The target was a DsrE family protein from the Sulfolobaceae, a family of archaea. Its binding site was largely helical, with lysines and acidic residues surrounding exposed hydrophobic side chains. The binder was an antibody Fv, numbered here sequentially along each chain. All complexes were modeled, so structures and binding outcomes alike were predictions rather than measurements.

Target sequence: MKYLISVLTDPTESRSNMAKVAHAILYAIELKKNGHEVLIYFDGGGIKAVENENLRKYIDLVVKEGLIYGACGYCASPSHIGGKEKIEKIGIRLIGNEDNHLGIAELVNEGYYPIIV

Starting Fv: VH: EVQLVESGGDLVKPGGSLKLSCAASGFTERPNAMSWVRQTPDKRLEWVATILGVGGSEYYPDTVKGRFTISRDNAKNTLYLQMSSLKSEDTAMYYCTRYDSDIGKAGDGMNYWGQGTSVTVSS VL: NIMMTQSPSSLAVSAGEKVTMNCKSSQSLDPWLSVLRDYAWYQQKPGQSPKLLIYWASKRYSGVPDRFTGSGSGTDFTLTISSVQTEDLAVYYCHQEYIFDNNTFGGGTKLEIK

Here is the predicted structure of the unmutated complex.
């Protein structure tokens, strides 16, 4: 099957939120090892996971494993959450831009089953 | 055809420096992680360094940390290993390796290996 | 500091025989973190570079013959060759990788064909 893990949880808000994002990444790896196609989309406050030092090795792992669809470009824009330049430096593409929030529908139409975290 | 070709191996004295290169060709997809792995004269394999495809995070074992620096130039599809403070135990065949870069399928281990370049550290 | 202990260091068999070689990691992980550790087997024929045979402990890489089987869990892993062919003359290395900065090869098992 095809899965999309959409990470909206902001890991900087609490240790519980940090654990949720870490588990979402573990689920992505587990699903891949079980023969599924898996993509991760960092959306909303979840884009803060990309530059979080406590999650650095997890982010690097899912980048290496080819699991990243992208991060929300609307959310990463300076007029919103910010972080666009750091996200691109890590090698994660931006989806949408300051004027255009793109959600999950395109991937769902391609057969990805969404999991929201 | 995918190829990895190492160069720059040489005979050097202890305390010396050397820079290895690895030319990557035939990859049509996004850059992915690449590594250096060395094979010592007793045929043991030892991981030396890994660098991610974009963003440039670097990882090293304690045995070379602070002495070796991995880098890459994605525009040239070239991987580098800068070695300094070389020791006799750094004598090895140095292999360039690469992980699969297919989105959704990457991570099958180091499935691309070059032919190696020989480094000898001797007085 | 994960050590991979591989045994035997060498063996010699006749073509057609079954071969089993073993690898043991020095450290176990909590079960739910074990997904982050990848076990692999590499084959190095004389004069050649290593090549990937088995990944994720038991998955054959593309083009690897069915006679090669990887198995194991936790800290104990095996590579089995069900009917050895003359072209299987090689050194076999087990390997583990855990979150990048933990990447270790076993010492190798040299397989000779009588």
């Amino acid at each position: 099957m095809k899965y999309l893990i959409s990470v909206l949880t902001d890991p900087t808000e609490s240790r519980s939120n940090m654990a949720k994002v870490a588990h979402a990444i573990l689920y992505a790896i587990e699903l891949k090892k079980n023969g599924h196609e898996v993509l991760i989309y960092f959306d909303g406050g979840g884009i803060k996971a990309v530059e979080n030092e406590n999650l650095r090795k997890y982010i690097d792992l899912v980048v290496k494993e080819g699991l990243i669809y992208g991060a929300c470009g609307y959310c990463a824009s300076p007029s919103h959450i910010g972080g666009k330049e750091k996200i691109e430096k890590i090698g994660i593409r931006l989806i949408g831009n300051e004027d255009n929030h793109l959600g999950i529908a395109e991937l769902v139409n391609e057969g990805y089953y969404p999991i929201i975290v | 055809e995918v190829q990895l070709v190492e160069s720059g191996g040489d005979l050097v004295k202890p305390g010396g420096s050397l820079k290895l290169s690895c030319a990557a060709s035939g990859f049509t997809e996004r850059p992915n992680a690449m590594s250096w792995v060395r094979q010592t004269p007793d045929k043991r394999l030892e991981w030396v360094a890994t660098i991610l495809g974009v963003g440039g995070s670097e990882y090293y074992p304690d045995t070379v940390k602070g002495r070796f620096t991995i880098s890459r130039d994605n525009a040239k599809n070239t991987l580098y290993l800068q070695m300094s403070s070389l020791k006799s135990e750094d004598t090895a065949m140095y292999y360039c390796t690469r992980y699969d870069s297919d989105i959704g399928k990457a991570g099958d281990g180091m499935n691309y290996w070059g032919q190696g370049t020989s480094v000898t550290v001797s007085s | 500091n994960i050590m991979m202990t591989q045994s035997p260091s060498s063996l010699a068999v006749s073509a057609g025989e079954k071969v089993t070689m073993n690898c043991k990691s020095s450290q176990s992980l909590d079960p739910w973190l074990s997904v982050l550790r990848d076990y692999a087997w590499y084959q190095q024929k004389p004069g050649q570079s290593p090549k990937l045979l088995i990944y994720w402990a038991s998955k054959r890489y593309s083009g690897v013959p069915d006679r090669f089987t990887g198995s194991g869990s936790g800290t104990d892993f095996t590579l089995t060759i069900s009917s050895v062919q003359t072209e299987d003359l090689a050194v076999y290395y087990c390997h583990q990788e855990y979150i990048f900065d933990n990447n270790t090869f076993g010492g190798g098992t040299k397989l000779e064909i009588k």

Each variant was built on, and compared with, the parent sequence, meaning the best design up to that point.

## Light-chain I99->F

With light-chain I99->F, in CDR-L3, engagement with the target likely intensified. Isoleucine had touched only target K57, whereas phenylalanine also reached Y58 and L61. The larger ring probably covered more of this nonpolar patch. This variant became the parent sequence.

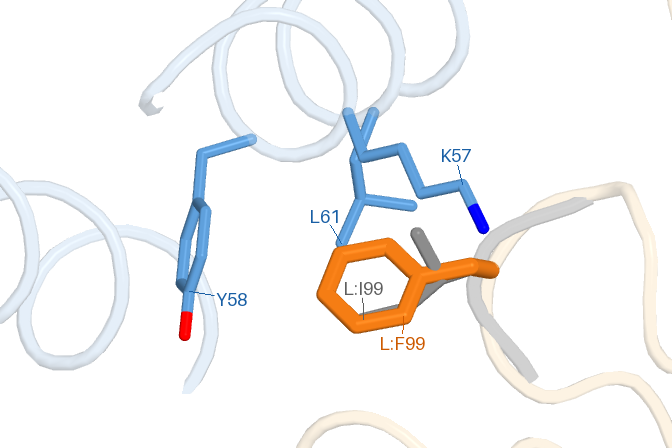
Light-chain I99->F beside target K57, Y58 and L61, with the old side chain gray, the new one orange and target residues blue. The close-ups each come from a single predicted structure, whose polar contacts are dashed; the text goes by what most predictions agree on, which may be fewer bonds.

## Heavy-chain L52->F/G107->R

Heavy-chain L52->F/G107->R was predicted to weaken binding greatly. In CDR-H2, phenylalanine added target K64 to leucine's contact with D60. In CDR-H3, glycine had grazed target K32, K64 and E65, but arginine found no lasting partner. Target K64 gained salt bridges while losing contact with heavy-chain N32 and A33. Added bulk may have disturbed its surroundings, though neither substitution was tested alone.

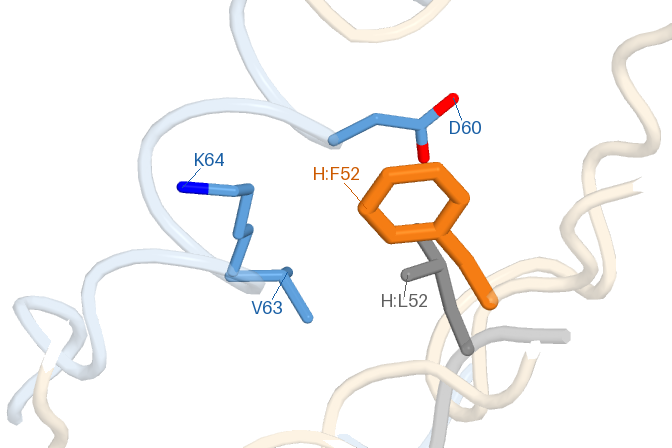
Heavy-chain L52->F with target D60, V63 and K64.

## Heavy-chain A106->S

The heavy-chain A106->S variant was thought to be about as able to bind as the parent sequence. Both side chains only brushed target K32 and E65, so the added hydroxyl in CDR-H3 apparently contributed little. Alanine stayed.

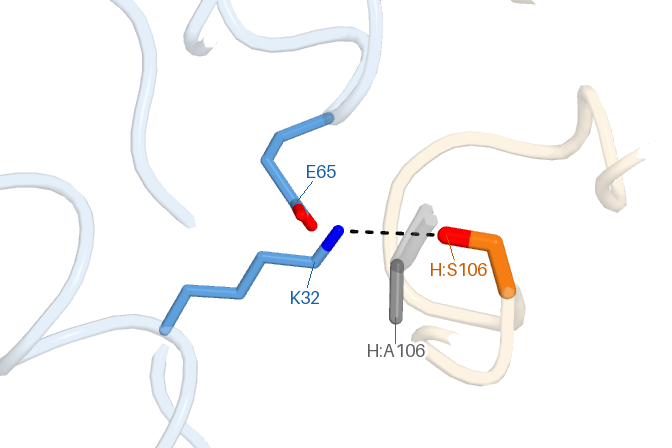
Heavy-chain A106->S with target K32 and E65.

## Heavy-chain D102->E

One would have expected the heavy-chain D102->E variant to bind about as tightly as the parent sequence. Neither acid made persistent contact with the target from this CDR-H3 position, and the longer side chain was not adopted.

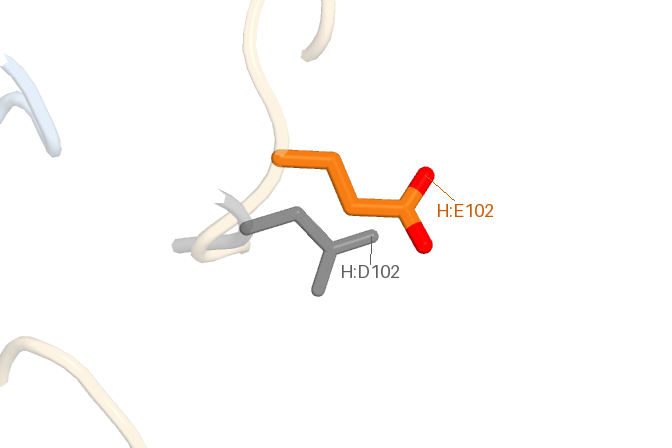
Heavy-chain D102->E, with no target residue close enough to draw.

## Heavy-chain D102->Q

Heavy-chain D102->Q was expected to raise affinity. Unlike aspartate, glutamine lightly touched target E65 and G66. Elsewhere, heavy-chain L52 and V54 gained contact with target V63, and V54 with I90. Since the similarly sized glutamate had not helped, removing negative charge near target E65 was the likelier explanation. The substitution entered the parent sequence.

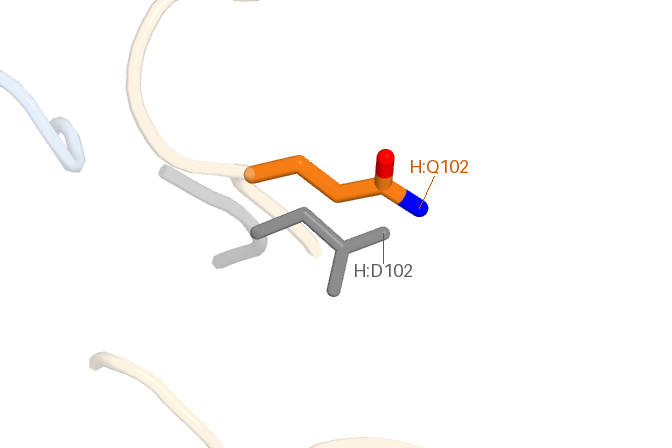
Heavy-chain D102->Q, with no target residue near enough to appear.

## Light-chain D101->T

With light-chain D101->T, engagement likely faded sharply. The CDR-L3 aspartate had formed a salt bridge with target K57, which neutral threonine could not replace. The variant could not be placed reliably on the target, so its contacts were unknown and the importance of that bridge remained an inference.

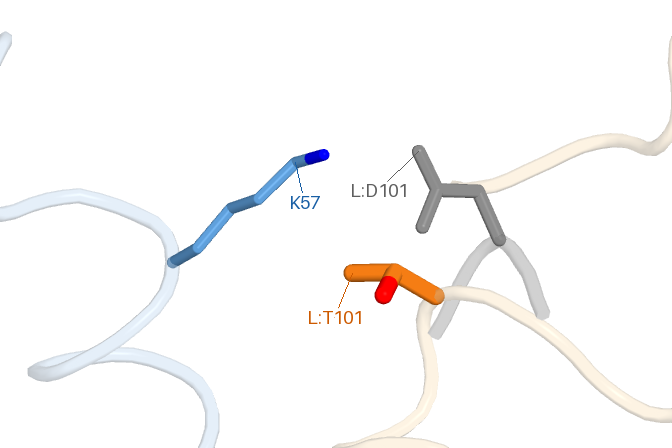
Light-chain D101->T, laid onto the earlier design's pose, beside target K57.

## Heavy-chain Y99->E/light-chain E97->M

Heavy-chain Y99->E/light-chain E97->M weakened predicted binding. Originally, the CDR-H3 tyrosine lay against target K64 while the CDR-L3 glutamate formed a salt bridge with it. Now the heavy-chain glutamate supplied the bridge and methionine made nonpolar contact. Heavy-chain N32 also lost a hydrogen bond to that lysine's backbone. The position of the acid may have mattered, but the two effects could not be separated.

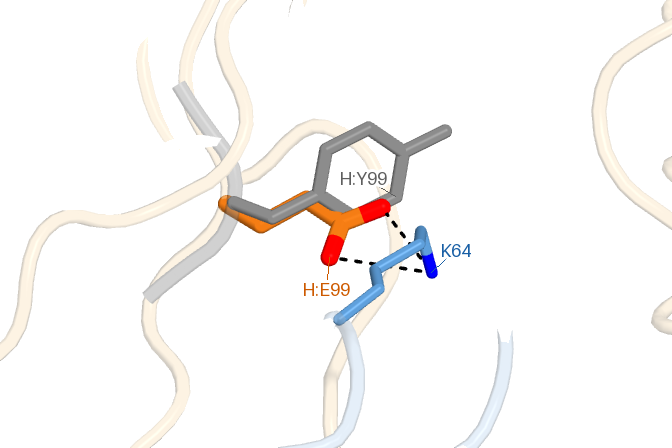
Heavy-chain Y99->E with target K64.

## Light-chain F99->I

The light-chain F99->I reversion was thought to leave the binder less able to bind. Phenylalanine had covered target K57, Y58 and L61, whereas isoleucine now held none of them consistently. This supported the value of the ring's reach, and phenylalanine stayed.

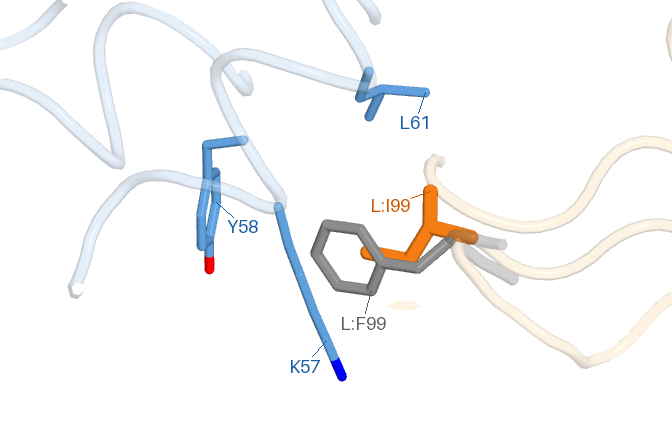
Light-chain F99->I with target K57, Y58 and L61.

## Heavy-chain Y59->N

One would have expected the heavy-chain Y59->N variant to bind far more weakly. The CDR-H2 tyrosine both rested against target D60 and hydrogen-bonded to it. Asparagine, though polar, did neither, probably because it was too short. Nearby, heavy-chain V54 lost target V63 and I90, and heavy-chain G55 lost its backbone hydrogen bond to I90.

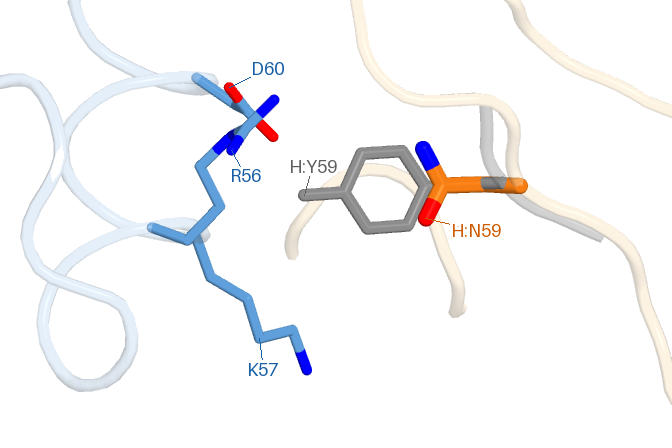
Heavy-chain Y59->N with target R56, K57 and D60.

## Light-chain L36->Y/R37->W

Light-chain L36->Y/R37->W, in CDR-L1, was expected to lower affinity. Leucine had touched target L26 and I29; tyrosine kept L26 but exchanged I29 for Y58 and L61. Arginine had only skimmed target K33, with which tryptophan made a backbone hydrogen bond. Meanwhile, CDR-H2 lost contacts with target V63, K64 and I90. One or both rings may have shifted the Fv, trading distant contacts for local ones.

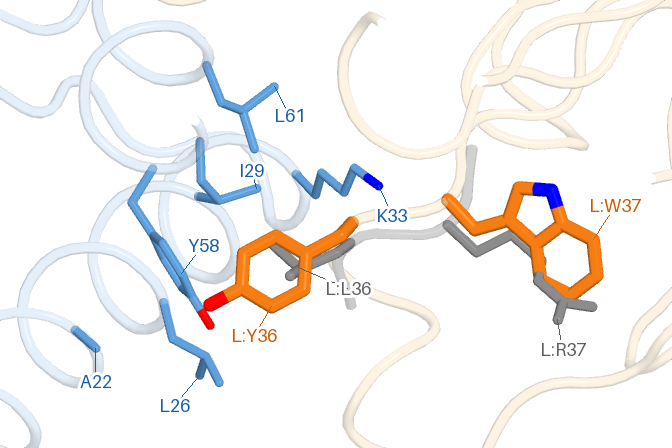
Light-chain L36->Y/R37->W with target A22, L26, I29, K33, Y58 and L61.

## Heavy-chain G55->I

With heavy-chain G55->I, engagement likely fell steeply. Isoleucine kept glycine's backbone hydrogen bond to target I90 and added side-chain contact with V63 and I90. However, heavy-chain V54 lost those same two partners, and heavy-chain L52 lost target K64. The branched side chain may have displaced its neighbors or strained a CDR-H2 conformation suited to glycine.

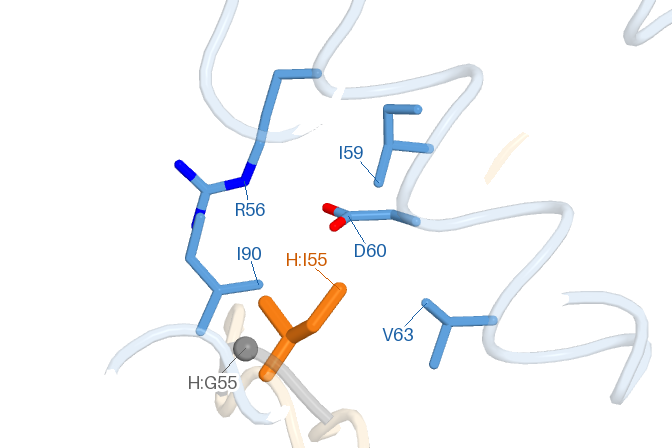
Heavy-chain G55->I with target R56, I59, D60, V63 and I90.

## Heavy-chain S101->V/light-chain F100->L

Heavy-chain S101->V/light-chain F100->L was predicted to improve binding. In CDR-H3, serine's hydrogen bond to the target K64 backbone gave way to valine lying against E65. In CDR-L3, leucine kept phenylalanine's contacts with target D60, L61 and K64 and added K57, to which light-chain F99 gained a backbone hydrogen bond. Heavy-chain N32 and V54 lost some contacts. A closer nonpolar fit may have outweighed those losses, though neither substitution could be credited alone. Both entered the parent sequence.

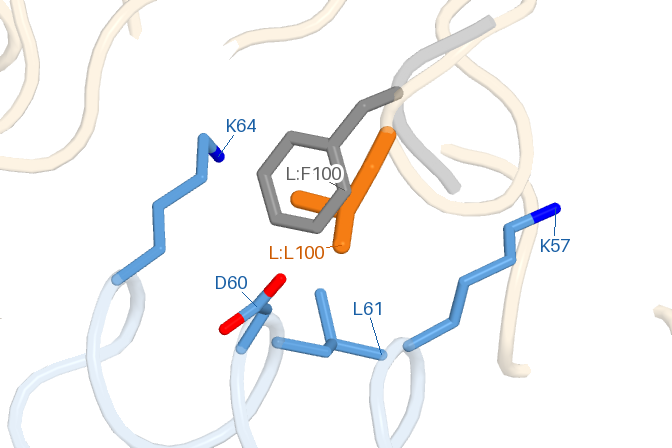
Light-chain F100->L with target K57, D60, L61 and K64.

## Heavy-chain D108->G

The heavy-chain D108->G variant was thought to bind about as well as the parent sequence. The CDR-H3 aspartate had sat near the like-charged target E65, while glycine made no lasting contact. Removing this apparent repulsion brought no clear gain, for reasons the contacts did not reveal. Aspartate stayed.

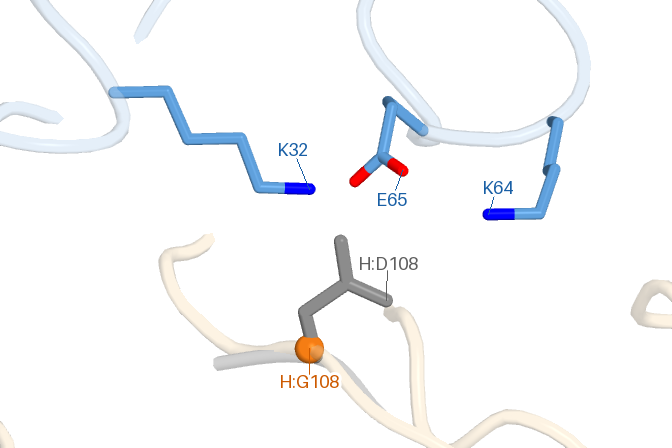
Heavy-chain D108->G with target K32, K64 and E65.

## Heavy-chain Y59->L

One would have expected the heavy-chain Y59->L variant to bind more weakly. Leucine lost both of tyrosine's interactions with target D60, and heavy-chain A33 lost target K64. The predicted cost was smaller than with asparagine in an earlier parent sequence, but both results suggested a need for tyrosine's reach and hydroxyl.

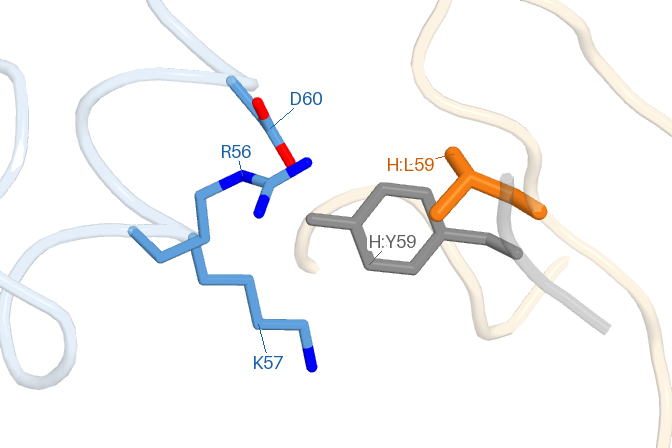
Heavy-chain Y59->L with target R56, K57 and D60.

## Light-chain W32->L

Light-chain W32->L was expected to leave affinity essentially intact. In CDR-L1, leucine preserved tryptophan's contact with target L26 and also touched H23. A smaller hydrophobic side chain apparently sufficed, but without a clear gain it was not adopted.

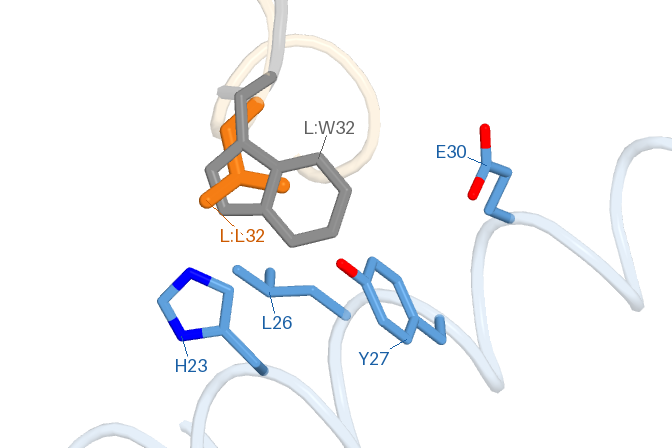
Light-chain W32->L with target H23, L26, Y27 and E30.

## Heavy-chain Y99->T/D108->G

With heavy-chain Y99->T/D108->G, engagement likely remained steady. Threonine still lay against target K64, and glycine again removed the acid near E65. Heavy-chain N32 and V54 gained contacts around target V63 and K64, while light-chain V35 lost target I29. Since D108->G alone had changed little, the ring at heavy-chain 99 seemed dispensable. The parent sequence was kept.

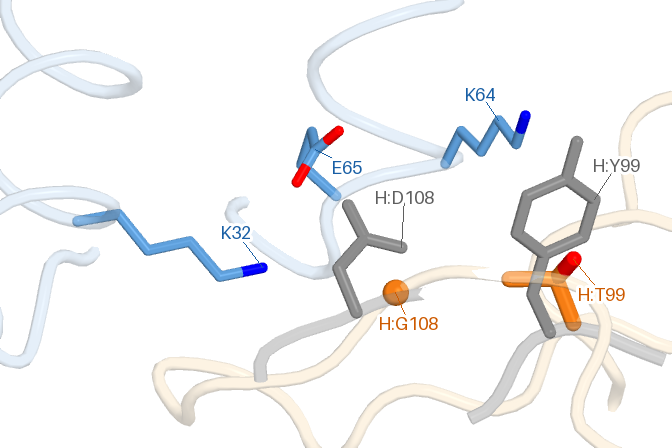
Heavy-chain Y99->T/D108->G with target K32, K64 and E65.

## Heavy-chain G107->L

Heavy-chain G107->L had no clear effect on predicted binding. Glycine had been in marginal contact with target K32, whereas leucine made a backbone hydrogen bond to it, and heavy-chain A106 reached target G35. The position evidently tolerated some bulk, but the substitution was not carried forward.

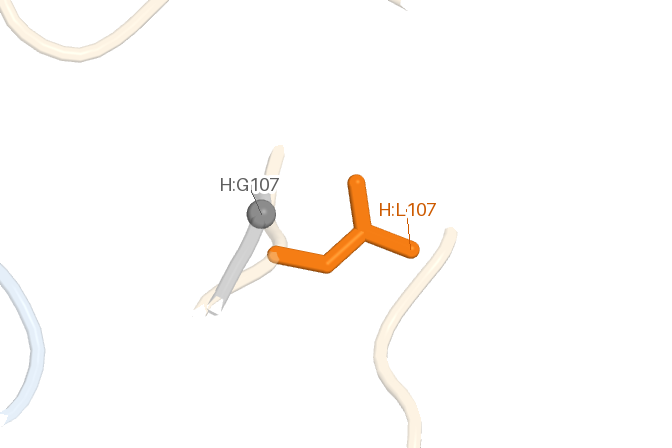
Heavy-chain G107->L, with no target residue within drawing range.

## The resulting design

The best design carried heavy-chain S101->V/D102->Q and light-chain I99->F/F100->L. Its interface was modeled with confidence, and it was predicted to bind far better than the starting Fv.

Final Fv: VH: EVQLVESGGDLVKPGGSLKLSCAASGFTERPNAMSWVRQTPDKRLEWVATILGVGGSEYYPDTVKGRFTISRDNAKNTLYLQMSSLKSEDTAMYYCTRYDVQIGKAGDGMNYWGQGTSVTVSS VL: NIMMTQSPSSLAVSAGEKVTMNCKSSQSLDPWLSVLRDYAWYQQKPGQSPKLLIYWASKRYSGVPDRFTGSGSGTDFTLTISSVQTEDLAVYYCHQEYFLDNNTFGGGTKLEIK

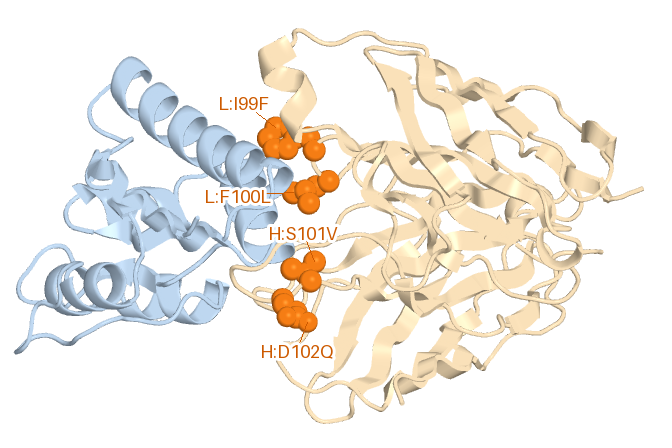
The whole final complex, with the target pale blue, the binder pale orange and side chains that differ from the start as orange spheres.

## What the target wanted

The predictions favored a binder centered on the target helix bearing K57, Y58, D60, L61 and K64. They preferred an aromatic ring at light-chain 99, an acid at light-chain 101 facing target K57, and tyrosine at heavy-chain 59 facing target D60. Light-chain E97 paired with target K64, and moving that acid to the heavy chain was disfavored.

Near target E65, the predictions favored neutral glutamine at heavy-chain 102, though removing the acid at heavy-chain 108 made little difference. Light-chain L100 and heavy-chain V101 were favored as a pair. CDR-L1 supplied hydrophobic contacts around target L26 and a salt bridge from light-chain D38 to target K33. Light-chain 32 and heavy-chain 99, 106 and 107 tolerated some variation.

The changes to avoid were loss of the light-chain D101 charge, shortening of heavy-chain Y59, and branched bulk at heavy-chain G55. The paired enlargements at heavy-chain 52/107 and light-chain 36/37 were also disfavored. New local contacts did not ensure better predicted binding, particularly when contacts elsewhere were lost.